# Side-chain changes in a minibinder against ribonuclease P protein

## The starting design

The target was the protein component of ribonuclease P from the Patescibacteria group, and the binder was an 80-residue minibinder. Structures and outcomes alike were computed, with each mutant scored on its predicted interface rather than measured in the lab.

Target sequence: MLVKSHRLVKQKDFEKVFKQGRPYYTKFLGAMILANQLDFNRFGIVISSKVSKKATERNKLKRRIKQAIRGLDKKLKSGLDLAIMARPCFINQEYKIVAGELERIFTKLKIFK

Starting design: SMMDFIMEEVSKMSEEDRRKFMRKYEEYYEANPNGIPVYDVNSPDGPDGEPYFRLSPNSPTGIAILFFLALVDLLVELAQ

This is the structural model for those sequences.
């Protein structure tokens, strides 16, 4: 369920993740993670034009990342702010691949319950 | 900090790899002339699919993001 208060909506909060958080990366994506003072997780997504010049392709990837994160969030520890940065090889990947790569990086981050 | 991580990795590079890094950074910078698009998992996009907000590529955080993306592009390339 999407709750407005669960949004990483303040630019200041988003910037704090990059100033203080821990970086991770894979072939498909980069991630930054920072503990927050809330009892829920917040997720920001960065998809540069370098990933694809076609807005339709970027929107499709964005929707797949959002869907995958919503499914995985139920299994994650709470109290985390995350920034997800797509890399070019993520464009036009099937949903199964997108979800699998997100699950993989969250495993590396050791943030599953 | 993210910037400390980036600068340490860059300091380990040869001059050739630093030039590749800077070239990749310039590509990301040029790809985001209107700002770096940021989306939120829990919010609707703006009108016509616009991002939730755009972060200046000249801000400290914007620079860090583009450096990180360039760094990861290079590290993945070098790892084969």
């Amino acid at each position: 369920m999407l709750v407005k208060s669960h949004r990483l909506v303040k630019q200041k909060d988003f910037e704090k993740v990059f100033k203080q958080g821990r970086p991770y990366y894979t072939k498909f994506l980069g991630a930054m993670i920072l503990a927050n003072q809330l009892d829920f997780n917040r997720f920001g997504i960065v998809i540069s034009s370098k990933v694809s010049k076609k807005a339709t392709e970027r929107n499709k990837l964005k929707r797949r990342i959002k869907q995958a994160i919503r499914g995985l969030d139920k299994k994650l520890k709470s109290g985390l702010d995350l920034a997800i940065m797509a890399r070019p090889c993520f464009i036009n990947q099937e949903y199964k691949i997108v979800a699998g790569e997100l699950e993989r990086i969250f495993t590396k981050l050791k943030i599953f319950k | 900090s993210m910037m400390d991580f980036i600068m340490e990795e860059v300091s380990k590079m040869s001059e050739e790899d630093r030039r590749k890094f800077m070239r990749k950074y310039e590509e990301y910078y040029e790809a985001n002339p209107n700002g770096i698009p940021v989306y939120d998992v829990n919010s609707p996009d703006g009108p016509d699919g616009e991002p939730y907000f755009r972060l200046s590529p000249n801000s400290p955080t914007g620079i860090a993001i583009l450096f990180f993306l360039a760094l990861v592009d290079l590290l993945v390339e070098l790892a084969q």

The binder's first strand and the following loop lay along a target strand, with binder Tyr39 and Val41 making backbone hydrogen bonds to target Ile45 and Phe43. Nearby, binder Asp45 formed salt bridges with target Lys62 and Lys66. The binder's second helix met target Ser48, Ser49 and Lys50, while its first and third helices covered a surface that included target Phe18, Pro23 and Tyr25.

This design was the first baseline. Each mutant was made from the current baseline and compared with it, and only a superior mutant replaced it.

## L55Q, T61Y and V72I

Together, L55Q, T61Y and V72I scored about level with the baseline. On the binder's second strand, Gln55 lost the leucine's packing against target Gln11 and Glu15. In the third helix, Tyr61 kept target Glu15 but lost Phe18, while Ile72 met target Tyr25 and Arg87 as valine had. A new backbone hydrogen bond between binder Pro37 and target Ile47 may have offset the losses.

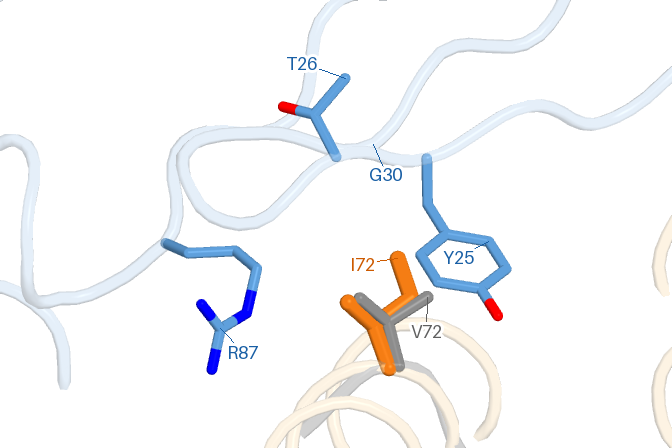
V72I beside target Tyr25, Thr26, Gly30 and Arg87, with the old side chain gray, the new one orange and target residues blue. The close-ups each come from a single predicted structure, whose polar contacts are dashed; some don't hold up in repeat predictions, and the text doesn't count them.

## D40R and Y52Q

The pair D40R and Y52Q made little difference to the score. Binder Asp40 had rested against target Arg7 and Leu8 and hydrogen-bonded to the Leu8 backbone. Arginine gave up those contacts and brought a like charge near target Lys10, but preserved the backbone hydrogen bond to target Lys66. On the second strand, binder Gln52 lost the tyrosine's contact with target Val9.

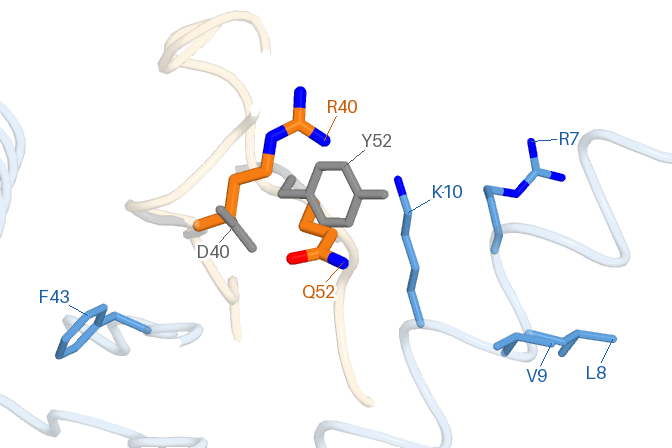
D40R and Y52Q near target Arg7, Leu8, Val9 and Lys10.

## F5V

F5V left the score essentially unchanged. In the binder's first helix, Phe5 had lain against target Pro23, which the shorter valine no longer reached steadily. That ring contact appeared dispensable.

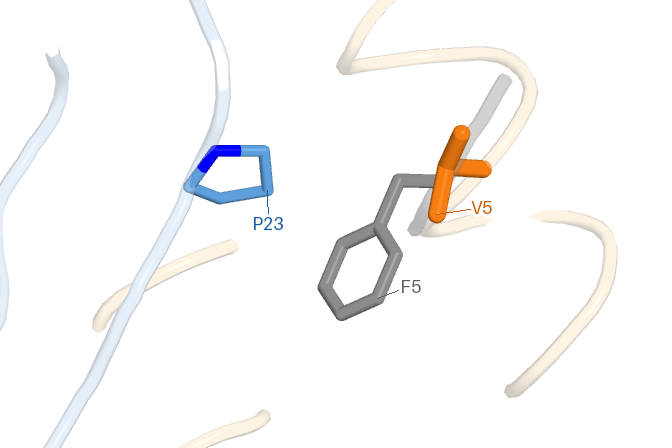
F5V beside target Pro23.

## Y39P and F53M

The mutant carrying Y39P and F53M was inferior by the score. Binder Pro39 still touched target Ile45, but the backbone hydrogen bond between them disappeared. On the second strand, binder Met53 kept target Gln11 and lost Phe14. Proline has no amide hydrogen to donate, so broken strand pairing is a plausible cause, although neither change was tested alone.

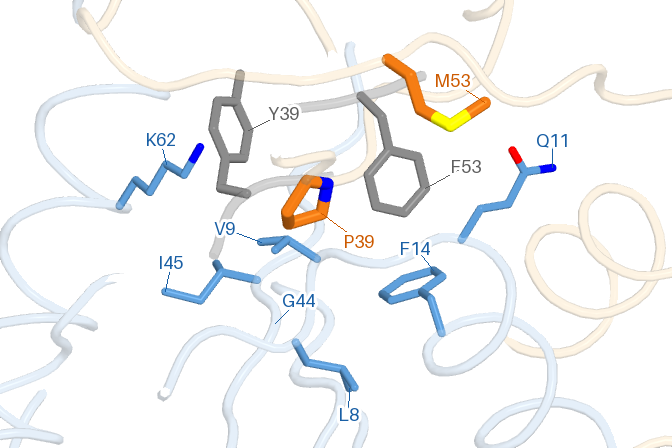
Y39P and F53M among target Val9, Gln11, Phe14 and Ile45.

## N42D and V72E

Combining N42D with V72E gave a far inferior score. The binder's loop residue Asn42 had hydrogen-bonded to target His6 and Arg7, whereas aspartate held no lasting contact. Binder Glu72 stayed against target Tyr25 and gained a salt bridge to Arg87. Removing water from a carboxylate in valine's packed site may have cost more than the bridge returned, but this pair could not separate the two changes.

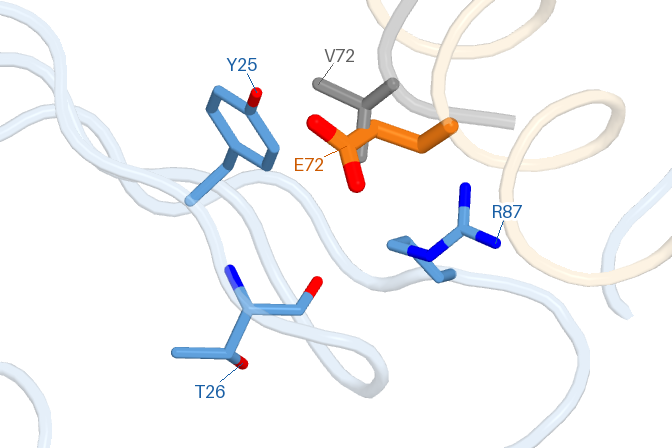
V72E beside target Tyr25, Thr26 and Arg87.

## Y39D, N42D and T61M

With Y39D, N42D and T61M, the mutant roughly matched the baseline. Binder Asp39 preserved the backbone bond to target Ile45 and traded packing there for a salt bridge with target Lys62. Binder Met61 added target Lys19 to threonine's contacts, and Asp42 again disengaged. Tolerance of N42D here casts suspicion on V72E in the previous mutant, unless the accompanying changes masked a penalty.

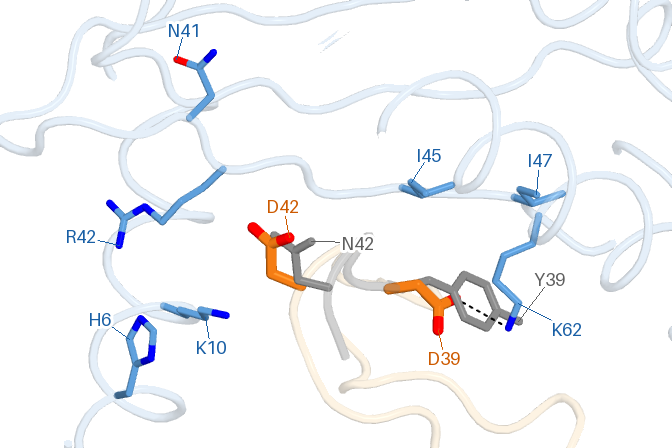
Y39D and N42D with target His6, Lys10, Ile45 and Lys62.

## D45Q

By the score, D45Q was about neutral. The binder's loop lost its salt bridges to target Lys62 and Lys66, and glutamine only grazed target Arg63 and Lys66. Water competes strongly for surface charges, which may explain why these bridges counted for little.

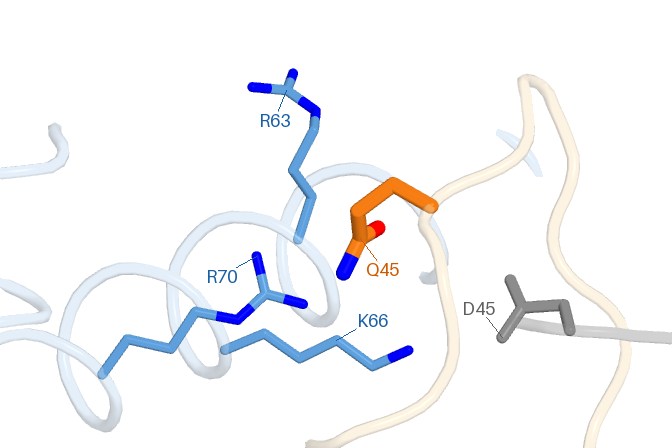
D45Q near target Arg63, Lys66 and Arg70, with the old binder overlaid on the new pose.

## N42Y and Y52D

The N42Y and Y52D mutant was superior by the score and became the baseline. Binder Tyr42 left target His6 and Arg7 to lie against target Phe43 and Arg70, hydrogen-bonding to the target's Asp73. Binder Asp52 exchanged tyrosine's packing on target Val9 for a backbone hydrogen bond to Arg7. An acid plausibly suits that basic stretch of the target, but either change could have supplied the gain.

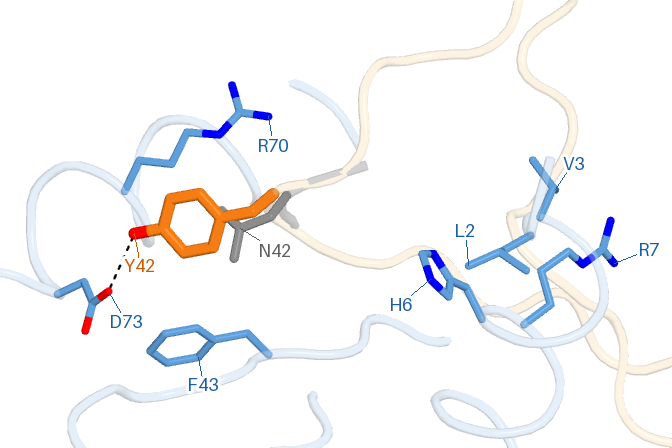
N42Y among target His6, Arg7, Phe43, Arg70 and Asp73.

## L75F

L75F scored on a par with the new baseline. Leucine and phenylalanine both leaned on target Tyr25 from the binder's third helix, and the aromatic ring found no additional partner.

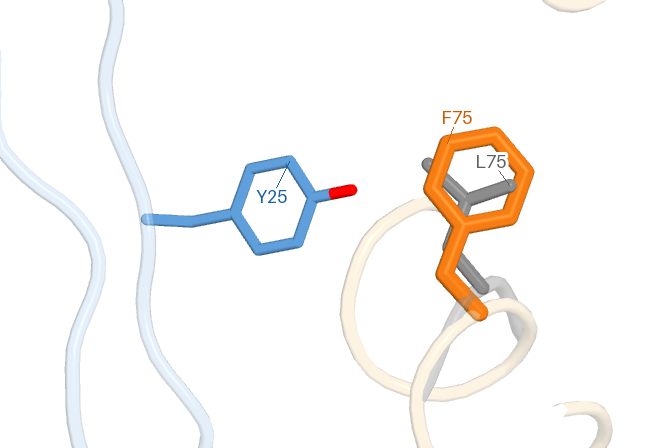
L75F beside target Tyr25.

## N32D, Y42N and D48N

The changes N32D, Y42N and D48N produced a superior score, and all were carried forward. In the loop after the binder's second helix, Asp32 kept asparagine's hydrogen bond to target Ser48 and added bonds to the side chain and backbone of Ser49. A carboxylate is well suited to such clustered donors. Binder Asn42 returned to target His6, while binder residue 48 still only brushed target Asn59. The serine bonds offer a possible explanation, though no change was isolated.

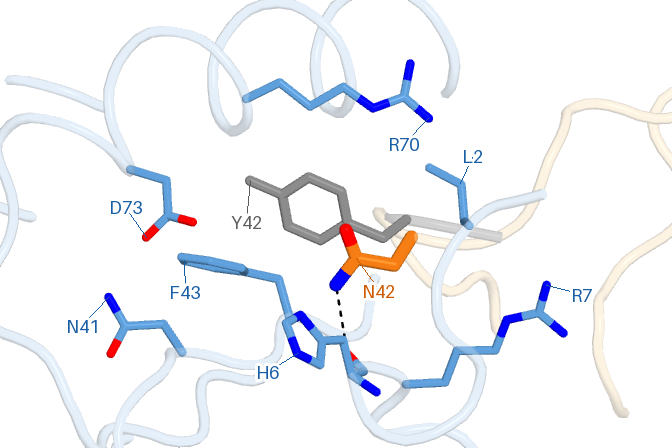
Y42N among target His6, Arg7, Phe43, Arg70 and Asp73.

## Y39D, V41A and N42D

The score hardly moved with Y39D, V41A and N42D. Binder Asp39 again bridged to target Lys62, giving up packing on Ile45 and Ile47. The smaller binder Ala41 lost target Ile45 but kept Phe43 and Ile69, and binder Asp42 released target His6. Both backbone bonds to the target strand survived, suggesting that pairing mattered more here than side-chain bulk.

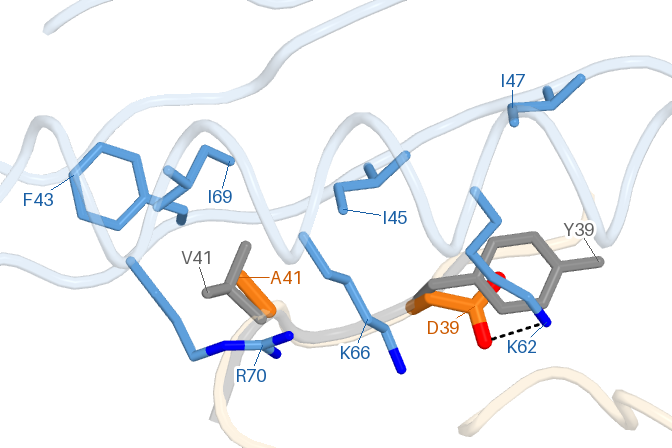
V41A and Y39D with target Phe43, Ile45, Ile47, Lys62 and Ile69.

## V38Y

V38Y was neither superior nor inferior by the score. On the binder's first strand, tyrosine retained valine's contact with target Phe14, reached Gly44 and hydrogen-bonded to the target's Leu8 backbone. Binder Asp40 meanwhile lost its bond to target Val9, so the mutant may simply have exchanged one interaction for another.

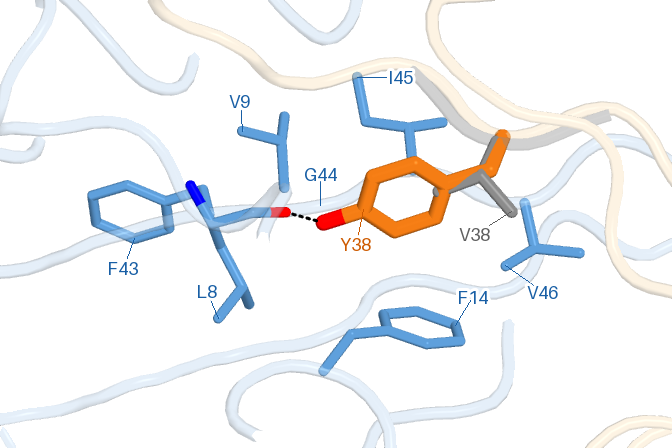
V38Y near target Leu8, Val9, Phe14 and Gly44.

## T61L

On its own, T61L proved superior by the score and joined the baseline. Like threonine, leucine sat against target Glu15 and Phe18 from the binder's third helix. Elsewhere, binder Pro37 gained a backbone bond to target Ile47, and binder Ser1 and Val38 reached target Lys19 and Val9, respectively.

Leucine favors helices and offers a nonpolar surface to a phenyl ring, which may explain the gain. Tyrosine and methionine had brought no net benefit here, so shape may also have mattered, though both came with other changes.

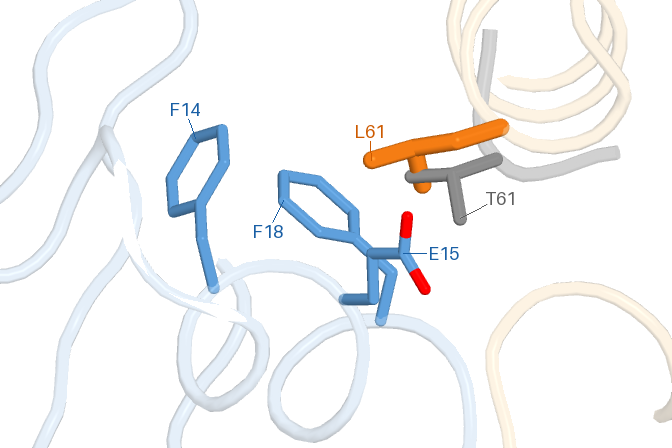
T61L beside target Phe14, Glu15 and Phe18.

## P37Y

P37Y came out about even with the baseline. Tyrosine maintained the first strand's backbone bond and packing with target Ile47, and added packing and a hydrogen bond with target Arg58. The contacts do not explain why these additions brought no benefit.

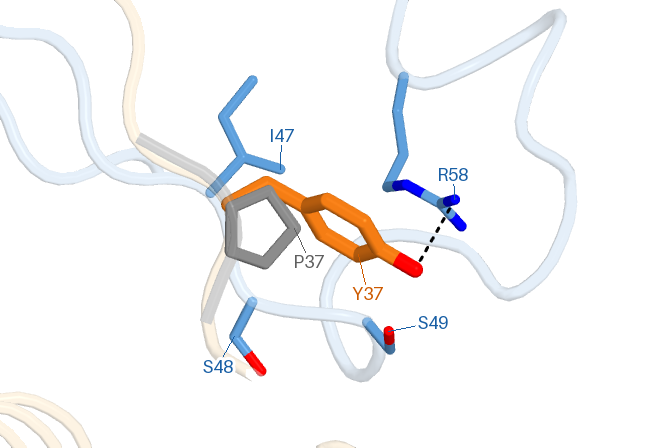
P37Y with target Ile47, Ser48, Ser49 and Arg58.

## N42F and D52Y

Introducing N42F and D52Y made the design inferior by the score. Binder Phe42 abandoned the hydrogen bonds to target His6 and Arg7 and settled by target Phe43, Arg70 and Asp73, much as tyrosine had, but without a hydroxyl to bond with. Binder Tyr52 regained packing on target Val9 while removing a negative charge near target Lys10 and Lys66. Either loss of polar character could have contributed.

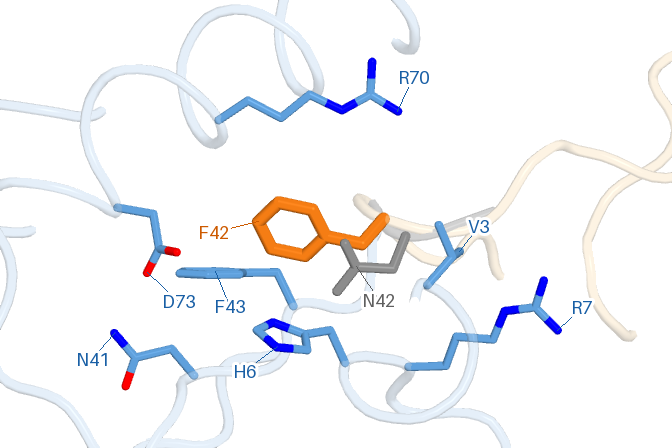
N42F among target His6, Arg7, Phe43, Arg70 and Asp73.

## K24F

K24F had no appreciable effect on the score. From the binder's second helix, lysine and phenylalanine alike only skimmed target Lys50, so the position probably lay too far out to matter.

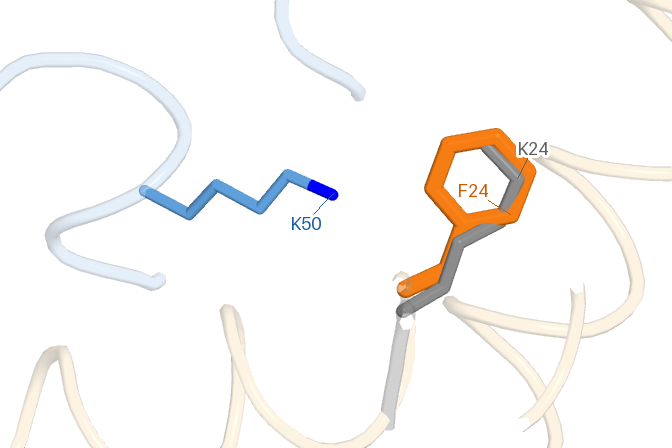
K24F near target Lys50.

## M2Y, D40P and D45E

The mutant with M2Y, D40P and D45E was far inferior by the score. In the first helix, binder Tyr2 still covered target Phe18 and Met32 but lost the backbone bond to Phe18. Binder Pro40 forfeited hydrogen bonds to target Leu8, Val9 and Lys66, and binder Glu45 formed neither of aspartate's salt bridges. Since D45Q had shed those bridges harmlessly, proline in the strand is a likelier suspect, though M2Y cannot be excluded.

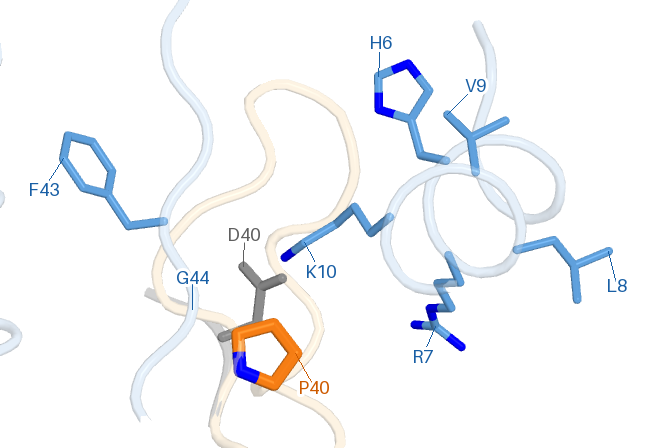
D40P near target Arg7, Leu8, Val9, Phe43 and Gly44.

## F53L

With F53L, the score stayed about the same. In this baseline, binder Phe53 made only glancing contact with target Val9 and Lys10, and leucine still brushed Val9. There was apparently little packing to lose.

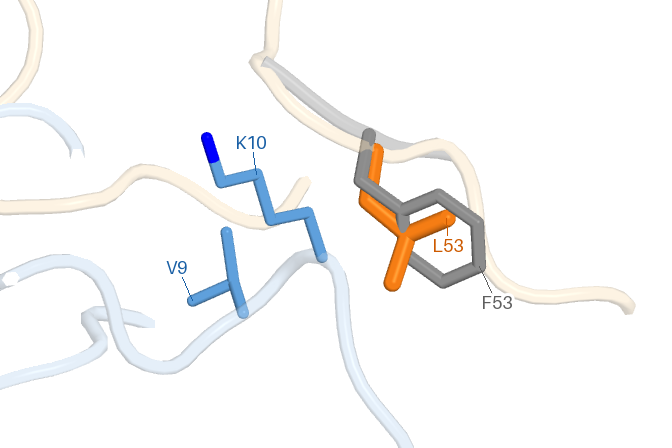
F53L near target Val9 and Lys10.

## Y28Q and D40T

Y28Q together with D40T yielded a far inferior score. In the second helix, binder Gln28 kept target Lys50 but lost the tyrosine's contact with Ser48. Binder Thr40 touched only target Val9, with none of aspartate's hydrogen bonds, and binder Pro37 came away from target Ile47. The strand may have loosened at several points, but the blame cannot be assigned to one change.

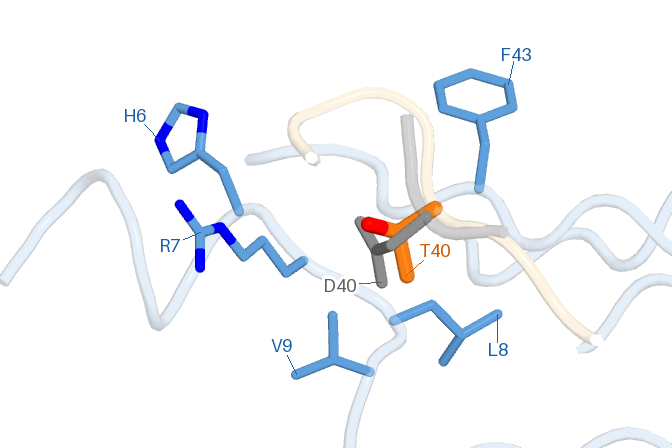
D40T beside target His6, Arg7, Leu8 and Val9.

## The final design

The best design was the baseline established by T61L. It differed from the start by N32D, D48N, Y52D and T61L, was far superior to it by the score, and had a confidently predicted interface.

Final design: SMMDFIMEEVSKMSEEDRRKFMRKYEEYYEADPNGIPVYDVNSPDGPNGEPDFRLSPNSPLGIAILFFLALVDLLVELAQ

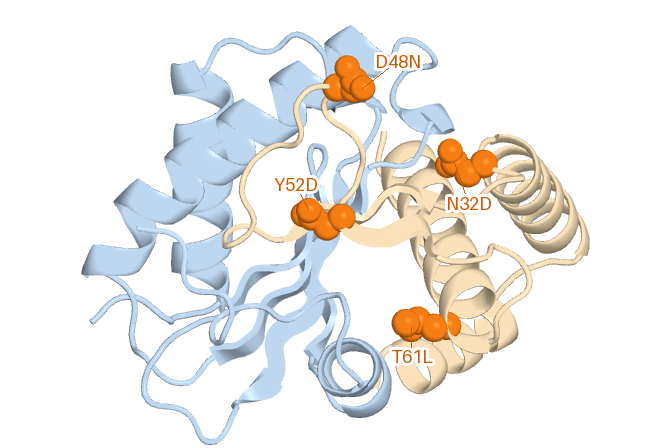
The final complex, with the target pale blue, the binder pale orange and side chains that differ from the start as orange spheres.

## What this target wants from a binder

The predictions favor backbone pairing of binder residues 37, 39 and 41 with target Ile47, Ile45 and Phe43. Side chains there could vary while the pairing held. At binder position 40, they favor keeping the backbone bond to target Lys66: aspartate and arginine preserved it, whereas proline and threonine lost it in far inferior mutants that also carried other changes.

The clearest single preference was for leucine at binder position 61, against target Glu15 and Phe18. Evidence from combined changes supports binder Asp32 beside target Ser48 and Ser49, binder Asp52 near the target's basic residues, and a neutral hydrogen-bonding side chain at binder position 42. The final model also retained binder Tyr28 against target Ser48 and Lys50, and nonpolar packing from binder Met2, Ile65, Phe68 and Val72 across target Phe18, Pro23 and Tyr25, although positions 65 and 68 were never varied.

The predictions caution against proline at binder positions 39 and 40 and, tentatively, an acid at position 72. They give little reason to add aromatic bulk at binder positions 24, 37, 38 or 75, where larger rings left predicted binding about the same even when they made more contacts.